Interviewer: What is the target?

Designer: A DUF2383 domain-containing protein from Clostridia, possibly just one domain of it. The site is a helical surface rich in charged side chains.

Interviewer: The target sequence is: MDKLSQEYMLNIMFNESIDREQLLLKKYDDIFDKIKDKEIKNMLKEFSKNSREHIDILKDKMIALNIKKT

The starting binder, a nanobody numbered sequentially along its chain, is: QVQLVESGGGLVQTGGSLRLSCAASGRTLSNYGVGWFRQAPGKEREFVSSILWKFDNTFYANSVKGRFTISRDNAKNTVYLQMNSLKAEDTAVYYCAATNDITGRYSDPSSYDYWGQGTQVTVSS

The two are predicted to dock like this:
């Protein structure tokens, strides 16, 4: 895969991945206080932590690669 | 509008401990991300630790992992930073910051909209 094609595919991957992680985090945030099941709340805590870390890493890499969020 | 006031700074010997407090007023922090940043003279402000309040998710800079602990107290609307095993390089002004946009970079000062005035921590040998 040449460098130009790889840059195009990485641009799509980063933007779509960030959008998905941000959407998931918003969904976890919207429902968390409505859930009483302790196991589900613990699951959401873990999922929200993972999504937060992924967003940070993805944005760091986008900056390093000079990729703009669309 | 959120107002943040840090306290608990001071002078401590290496190996010692301090607990910083960040009391919030104006709004509860329940929908906020809260971070601690520090700035030594002549250096840029750097990330120390953060908490995503609702979930009690905590994050740390590599330089403080295992020594510092961030926590929250819902009743007091306050975030704490427990600093143990302090080193000379921990000397800085420590700032508390908050944002209600939890989707930004938690380690980037530009992600935070509200800032406290800072509290001085000095670690002497």
């Amino acid at each position: 895969m040449d460098k130009l094609s790889q840059e195009y595919m990485l641009n799509i991957m980063f933007n779509e991945s960030i959008d998905r992680e941000q959407l998931l985090l918003k969904k976890y945030d919207d429902i968390f206080d409505k859930i009483k099941d302790k196991e589900i709340k613990n699951m959401l805590k873990e999922f929200s932590k993972n999504s937060r870390e992924h967003i940070d890493i993805l944005k760091d890499k986008m900056i390093a690669l000079n990729i703009k969020k669309t | 509008q959120v107002q943040l006031v840090e306290s608990g700074g001071g002078l401590v010997q290496t190996g010692g401990s301090l607990r910083l407090s960040c009391a919030a007023s104006g709004r509860t922090l329940s929908n906020y991300g809260v971070g601690w940043f520090r700035q030594a003279p002549g250096k840029e402000r750097e990330f120390v630790s953060s908490i995503l309040w609702k979930f009690d998710n905590t994050f740390y800079a590599n330089s403080v992992k295992g020594r510092f602990t961030i926590s929250r107290d819902n009743a007091k609307n306050t975030v704490y930073l427990q600093m143990n095993s302090l080193k000379a390089e921990d000397t800085a002004v420590y700032y508390c910051a908050a944002t209600n946009d939890i989707t930004g970079r938690y380690s980037d000062p530009s992600s935070y909209d509200y800032w406290g005035q800072g509290t001085q921590v000095t670690v002497s040998s």

How do they meet?

Designer: Mainly through the binder's CDR2 and CDR3 loops. All structures and binding effects here are computed, and none has been tested experimentally. Each step is compared with the incumbent, the best design so far.

Interviewer: What does N57M do in CDR2?

Designer: It gives a predicted loss. Binder Asn57 hydrogen-bonds to target Ser48 and the backbone of Lys45, and rests against Lys49. Methionine lacks the amide for those bonds, a likely cause, although the variant has no reliable pose to inspect.

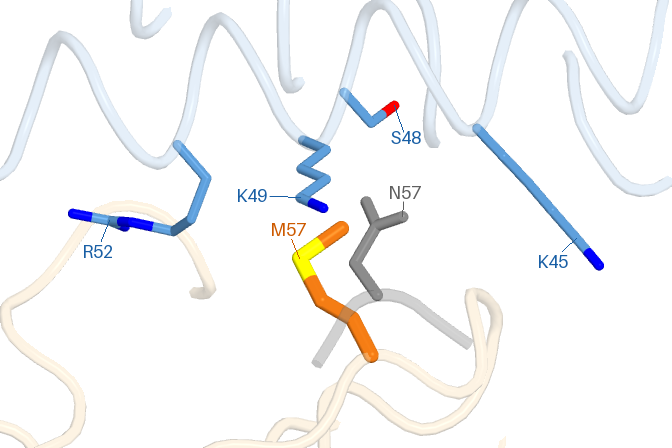
N57M is shown near target Lys45, Ser48, Lys49 and Arg52, with the old side chain gray, the new one orange and target residues blue. In every panel, a dashed line is a polar contact in that particular model; some don't hold up in repeat predictions, and the text doesn't count them.

Interviewer: And K54H, in the same loop?

Designer: That is predicted to weaken binding greatly. Binder Lys54 forms salt bridges with target Asp29 and Asp33, hydrogen-bonds to the Asp29 backbone and lies against Phe32. The variant's placement is uncertain, but histidine, shorter and mostly neutral, probably cannot serve that acidic pair.

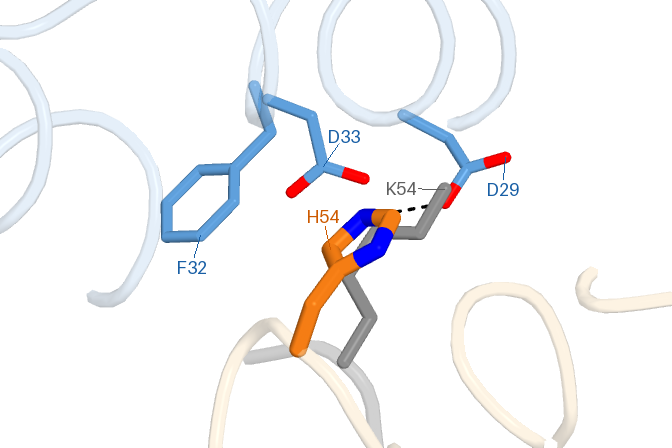
K54H is shown with target Asp29, Phe32 and Asp33.

Interviewer: What about F59V, also in CDR2?

Designer: Predicted binding is about unchanged, so the incumbent stays. Binder Phe59 lies against target Lys49, Arg52 and Glu53, whereas valine makes no lasting contact. Binder Asn57 shifts its backbone partner from target Lys45 to Lys49, and CDR3 loses some packing on Asp56. The ring appears dispensable.

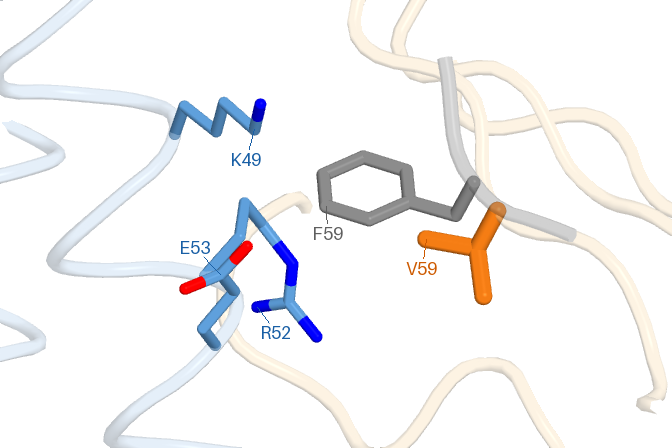
F59V is shown with target Lys49, Arg52 and Glu53.

Interviewer: In CDR3, how does Y106H fare?

Designer: It makes little predicted difference. Like tyrosine, histidine sits against target Arg52 and Asp56 and bonds to Asp56 through its backbone. It adds a hydrogen bond to Arg52, perhaps offset by binder Arg105 and Ser107 losing their Asp56 contacts.

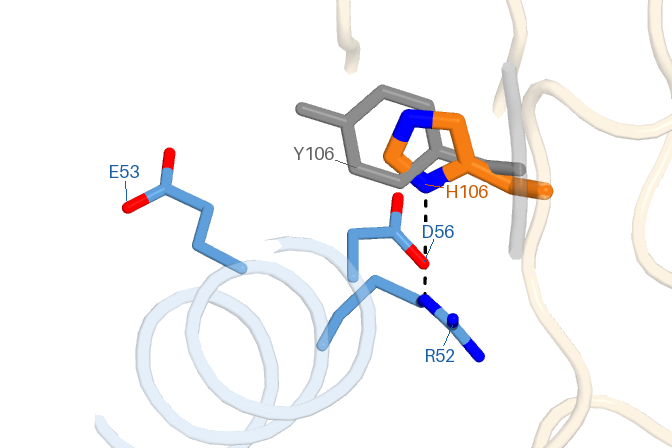
Y106H is shown with target Arg52, Glu53 and Asp56.

Interviewer: And Y106E?

Designer: A predicted gain, making this the new incumbent. Glutamate replaces the ring's packing on target Arg52 with a salt bridge and keeps the backbone bond to Asp56. That charge pair plausibly outweighs both its closeness to the negative Asp56 and the loss of binder Ser107's hydrogen bond there.

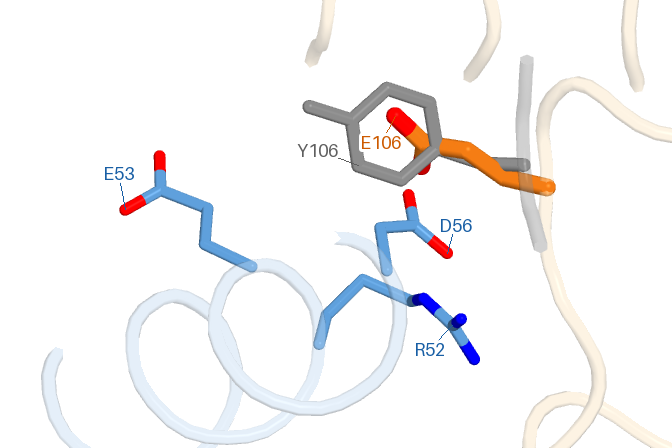
Y106E is shown with target Arg52, Glu53 and Asp56.

Interviewer: What happens with G104R in CDR3?

Designer: Predicted binding stays level. Binder Gly104 hydrogen-bonds to target Arg52 through its backbone, and arginine does the same, with no side-chain partner. Binder Thr103 picks up contact with target Leu25.

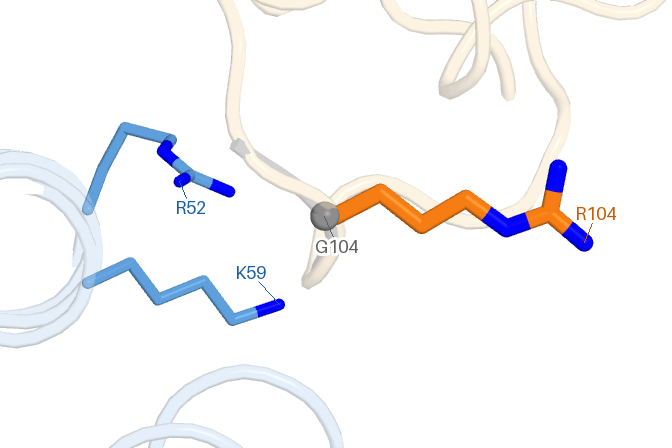
G104R is shown with target Arg52 and Lys59.

Interviewer: With the opposite charge, G104D?

Designer: There is no appreciable predicted change. Aspartate loses the backbone bond and only grazes the target around Arg52, while binder Thr103 again reaches target Leu25. That bond seems not to be essential.

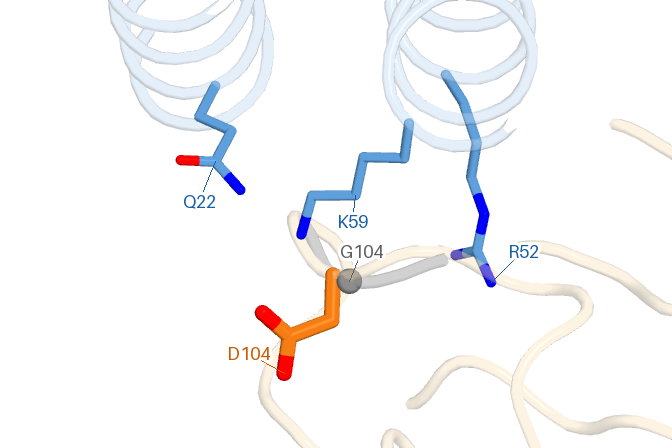
G104D is shown with target Gln22, Arg52 and Lys59.

Interviewer: And G104A?

Designer: The prediction is essentially flat. Alanine keeps the backbone bond to target Arg52, the Leu25 contact recurs, and the added methyl group finds no partner.

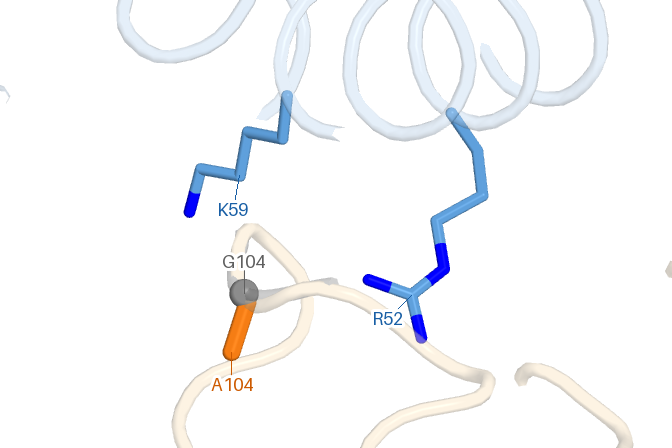
G104A is shown with target Arg52 and Lys59.

Interviewer: Back in CDR2, what does N57D do?

Designer: It brings a large predicted loss, with no dependable pose. Aspartate is nearly asparagine's shape, but cannot donate a hydrogen bond to the backbone carbonyl of target Lys45. Methionine cannot either, so both results suggest a need for a donor, despite the nearby lysines that might seem to invite an acid.

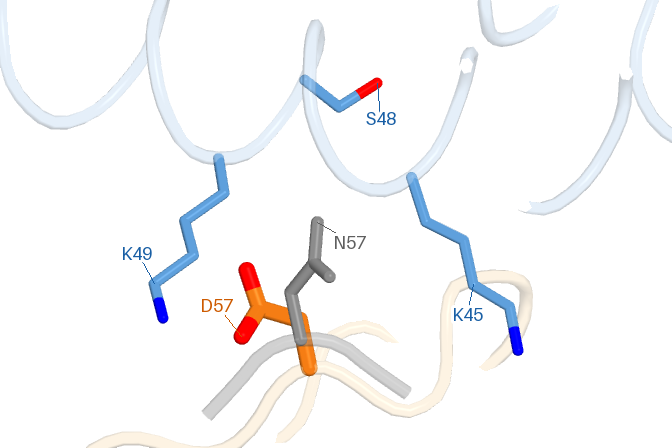
N57D is shown with target Lys45, Ser48 and Lys49.

Interviewer: What about N57P/F59S/I102F?

Designer: Together they are predicted to weaken binding sharply, and the pose is unresolved. Proline removes the binder's Asn57 amide, and serine removes the Phe59 ring. Phenylalanine adds bulk where Ile102, in CDR3, fits against target Leu25 and Asp29. Earlier steps make position 57 a suspect, but no mutation is isolated.

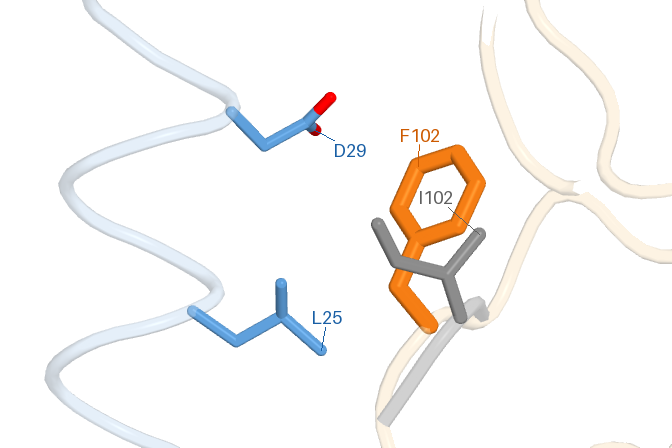
I102F is shown near target Leu25 and Asp29, with the variant laid onto the earlier design's pose.

Interviewer: And F59R alone?

Designer: The result is a predicted loss. Arginine trades the ring's packing for a salt bridge with target Asp56, while binder Glu106 loses its backbone bond to that residue. Binder Thr103 gains contact with target Lys26. Since valine is tolerated, competition for Asp56 is a likelier explanation than the missing ring.

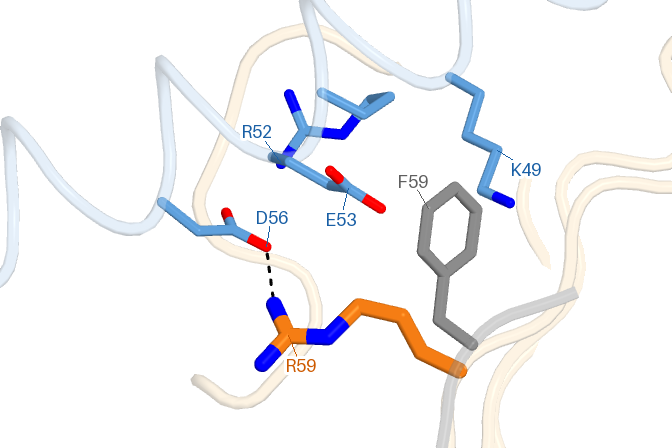
F59R is shown with target Lys49, Arg52, Glu53 and Asp56.

Interviewer: What does G104T do?

Designer: It leaves predicted binding much as it is. The backbone bond to target Arg52 persists, and binder Thr103 touches target Leu25. None of the side chains tried here matters much.

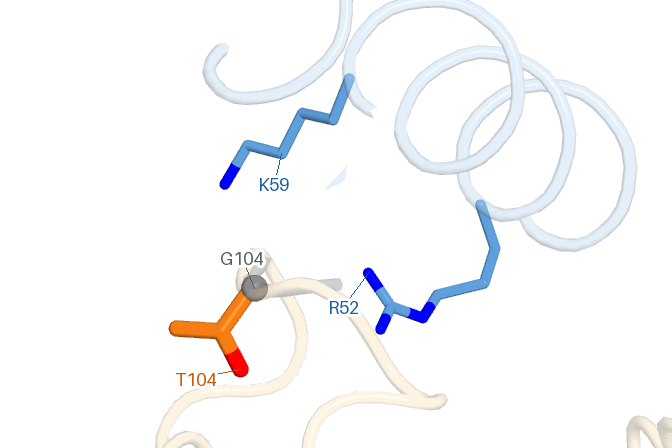
G104T is shown with target Arg52 and Lys59.

Interviewer: How about I102V/T103R/R105I, all in CDR3?

Designer: That step gives a large predicted loss and no trustworthy pose. Valine shortens the side chain against target Leu25, arginine replaces a compact threonine beside Gln22, and isoleucine gives up binder Arg105's salt bridge with Asp60. Their effects cannot be separated.

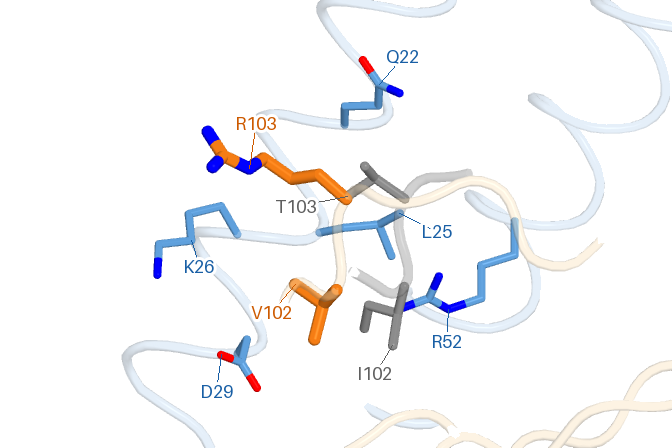
I102V/T103R is shown with target Gln22, Leu25, Lys26, Asp29 and Arg52.

Interviewer: And R105Y?

Designer: It is predicted to strengthen binding and becomes the incumbent, keeping Glu106. Binder Arg105 lies along target Lys59 and pairs with Asp60. Tyrosine hydrogen-bonds to Asp60 and spreads over Lys59, Asp60 and Ile63, while binder Thr103 gains contact with target Leu25. Broader packing with a polar link retained probably outweighs the lost salt bridge.

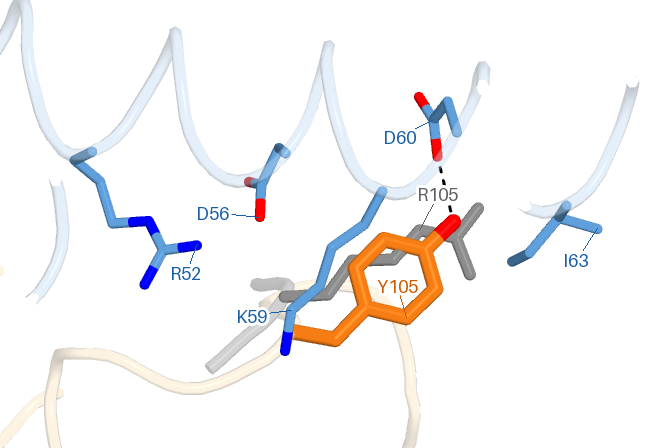
R105Y is shown with target Arg52, Asp56, Lys59, Asp60 and Ile63.

Interviewer: In CDR1, what comes of G33E?

Designer: Binding is predicted to weaken. Binder Gly33 has no stable target contact, and glutamate adds a salt bridge to target Arg52, so the contacts alone don't explain this. Possibly it competes with binder Glu106, which already pairs with that arginine.

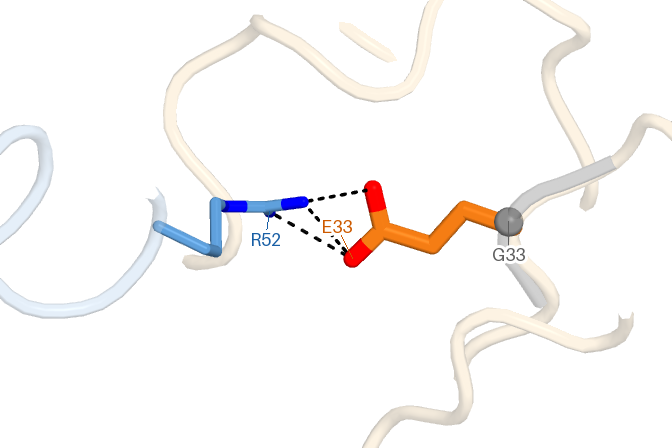
G33E is shown with target Arg52.

Interviewer: What about G33E/N100D/E106R?

Designer: This is a predicted gain, and all three mutations join Tyr105 in the incumbent. Binder Glu33 pairs with target Arg52. Arg106 gives up that role and forms salt bridges with target Glu53 and Asp56, keeping the backbone bond to Asp56, though it sits near the positive Arg52. Position 100, in CDR3, has no persistent target contact before or after. The charges may now be better distributed, but only the combination can be credited.

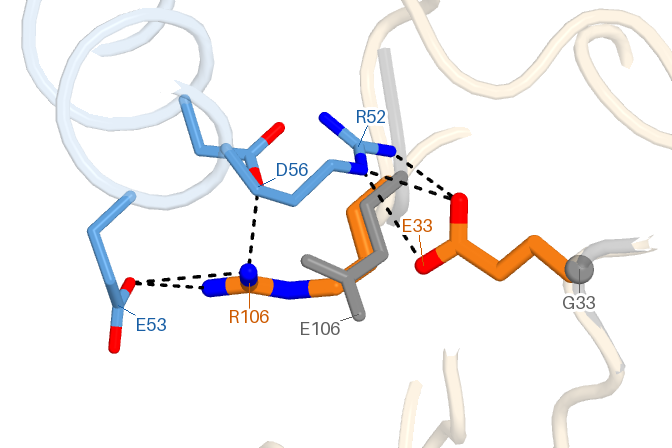
G33E/E106R is shown with target Arg52, Glu53 and Asp56.

Interviewer: What does Y105G do?

Designer: It causes a steep predicted loss. In the incumbent, binder Tyr105 covers target Asp56, Lys59, Asp60 and Ile63 and bonds to Asp60. Glycine hardly reaches the target, and binder Arg106 moves away from Arg52 and loses its bridge to Glu53. The ring may therefore steady the loop as well as cover the surface.

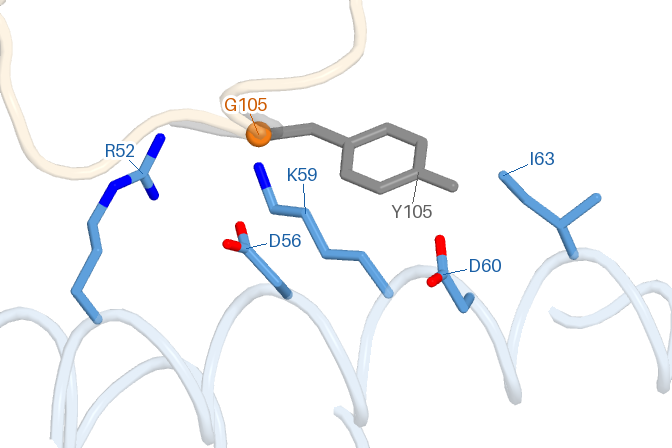
Y105G is shown with target Arg52, Asp56, Lys59, Asp60 and Ile63.

Interviewer: And F55L/T103P/Y105F?

Designer: Predicted binding falls a long way, with no pose to rely on. Leucine removes the CDR2 ring nestled among target Tyr28, Asp29, Phe32, Lys45 and Ser48. Proline constrains the backbone where binder Thr103 bonds to target Gln22, and phenylalanine drops the Tyr105 hydroxyl. Any of these could contribute.

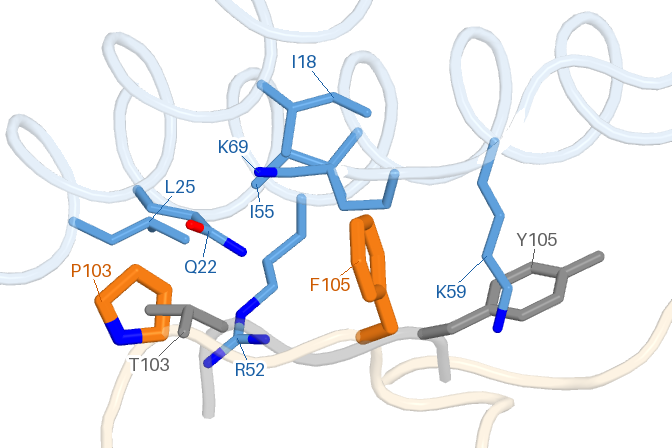
T103P/Y105F is shown with target residues including Gln22, Leu25, Arg52, Ile55 and Lys59.

Interviewer: What about Y105F by itself?

Designer: That gives a predicted loss, smaller than the triple mutation's. Phenylalanine covers the same target residues but cannot hydrogen-bond to Asp60. Taken with the glycine result, this suggests that both ring and hydroxyl contribute.

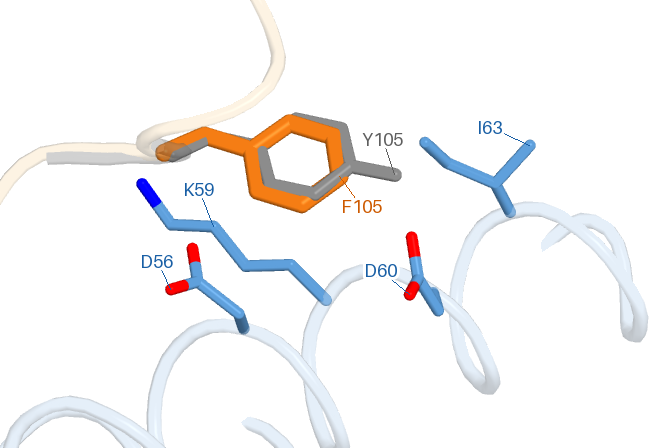
Y105F is shown with target Asp56, Lys59, Asp60 and Ile63.

Interviewer: Which design comes out best overall?

Designer: The one carrying G33E/N100D/R105Y/Y106R relative to the start, with a large predicted gain over it and a confidently modeled interface.

Its sequence is: QVQLVESGGGLVQTGGSLRLSCAASGRTLSNYEVGWFRQAPGKEREFVSSILWKFDNTFYANSVKGRFTISRDNAKNTVYLQMNSLKAEDTAVYYCAATDDITGYRSDPSSYDYWGQGTQVTVSS

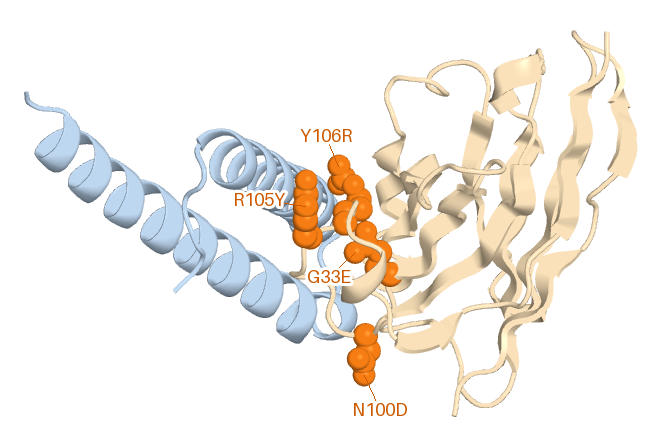
The whole final complex is shown with the target pale blue, the binder pale orange and side chains that differ from the start as orange spheres.

Interviewer: So what does this target want from a binder?

Designer: In CDR2, the predictions favor a long positive side chain, Lys54, for target Asp29 and Asp33, and an amide, Asn57, for Ser48 and the Lys45 backbone. In CDR3, they favor Tyr105, with its ring reaching target Ile63 and its hydroxyl at Asp60. Binder Phe55, Ile102 and Thr103 supply packing worth keeping, though they are only ever changed in combinations.

Target Arg52 seems to suit a single acidic partner. The favored arrangement has binder Glu33 there and Arg106 facing target Glu53 and Asp56, accompanied by Asp100. Binder position 104 is permissive, and 59 accepts valine. The predictions argue against losing the donor at 57, putting histidine at 54 or arginine at 59, and trimming Tyr105. An added salt bridge can still bring a predicted loss when its target residue already has a partner.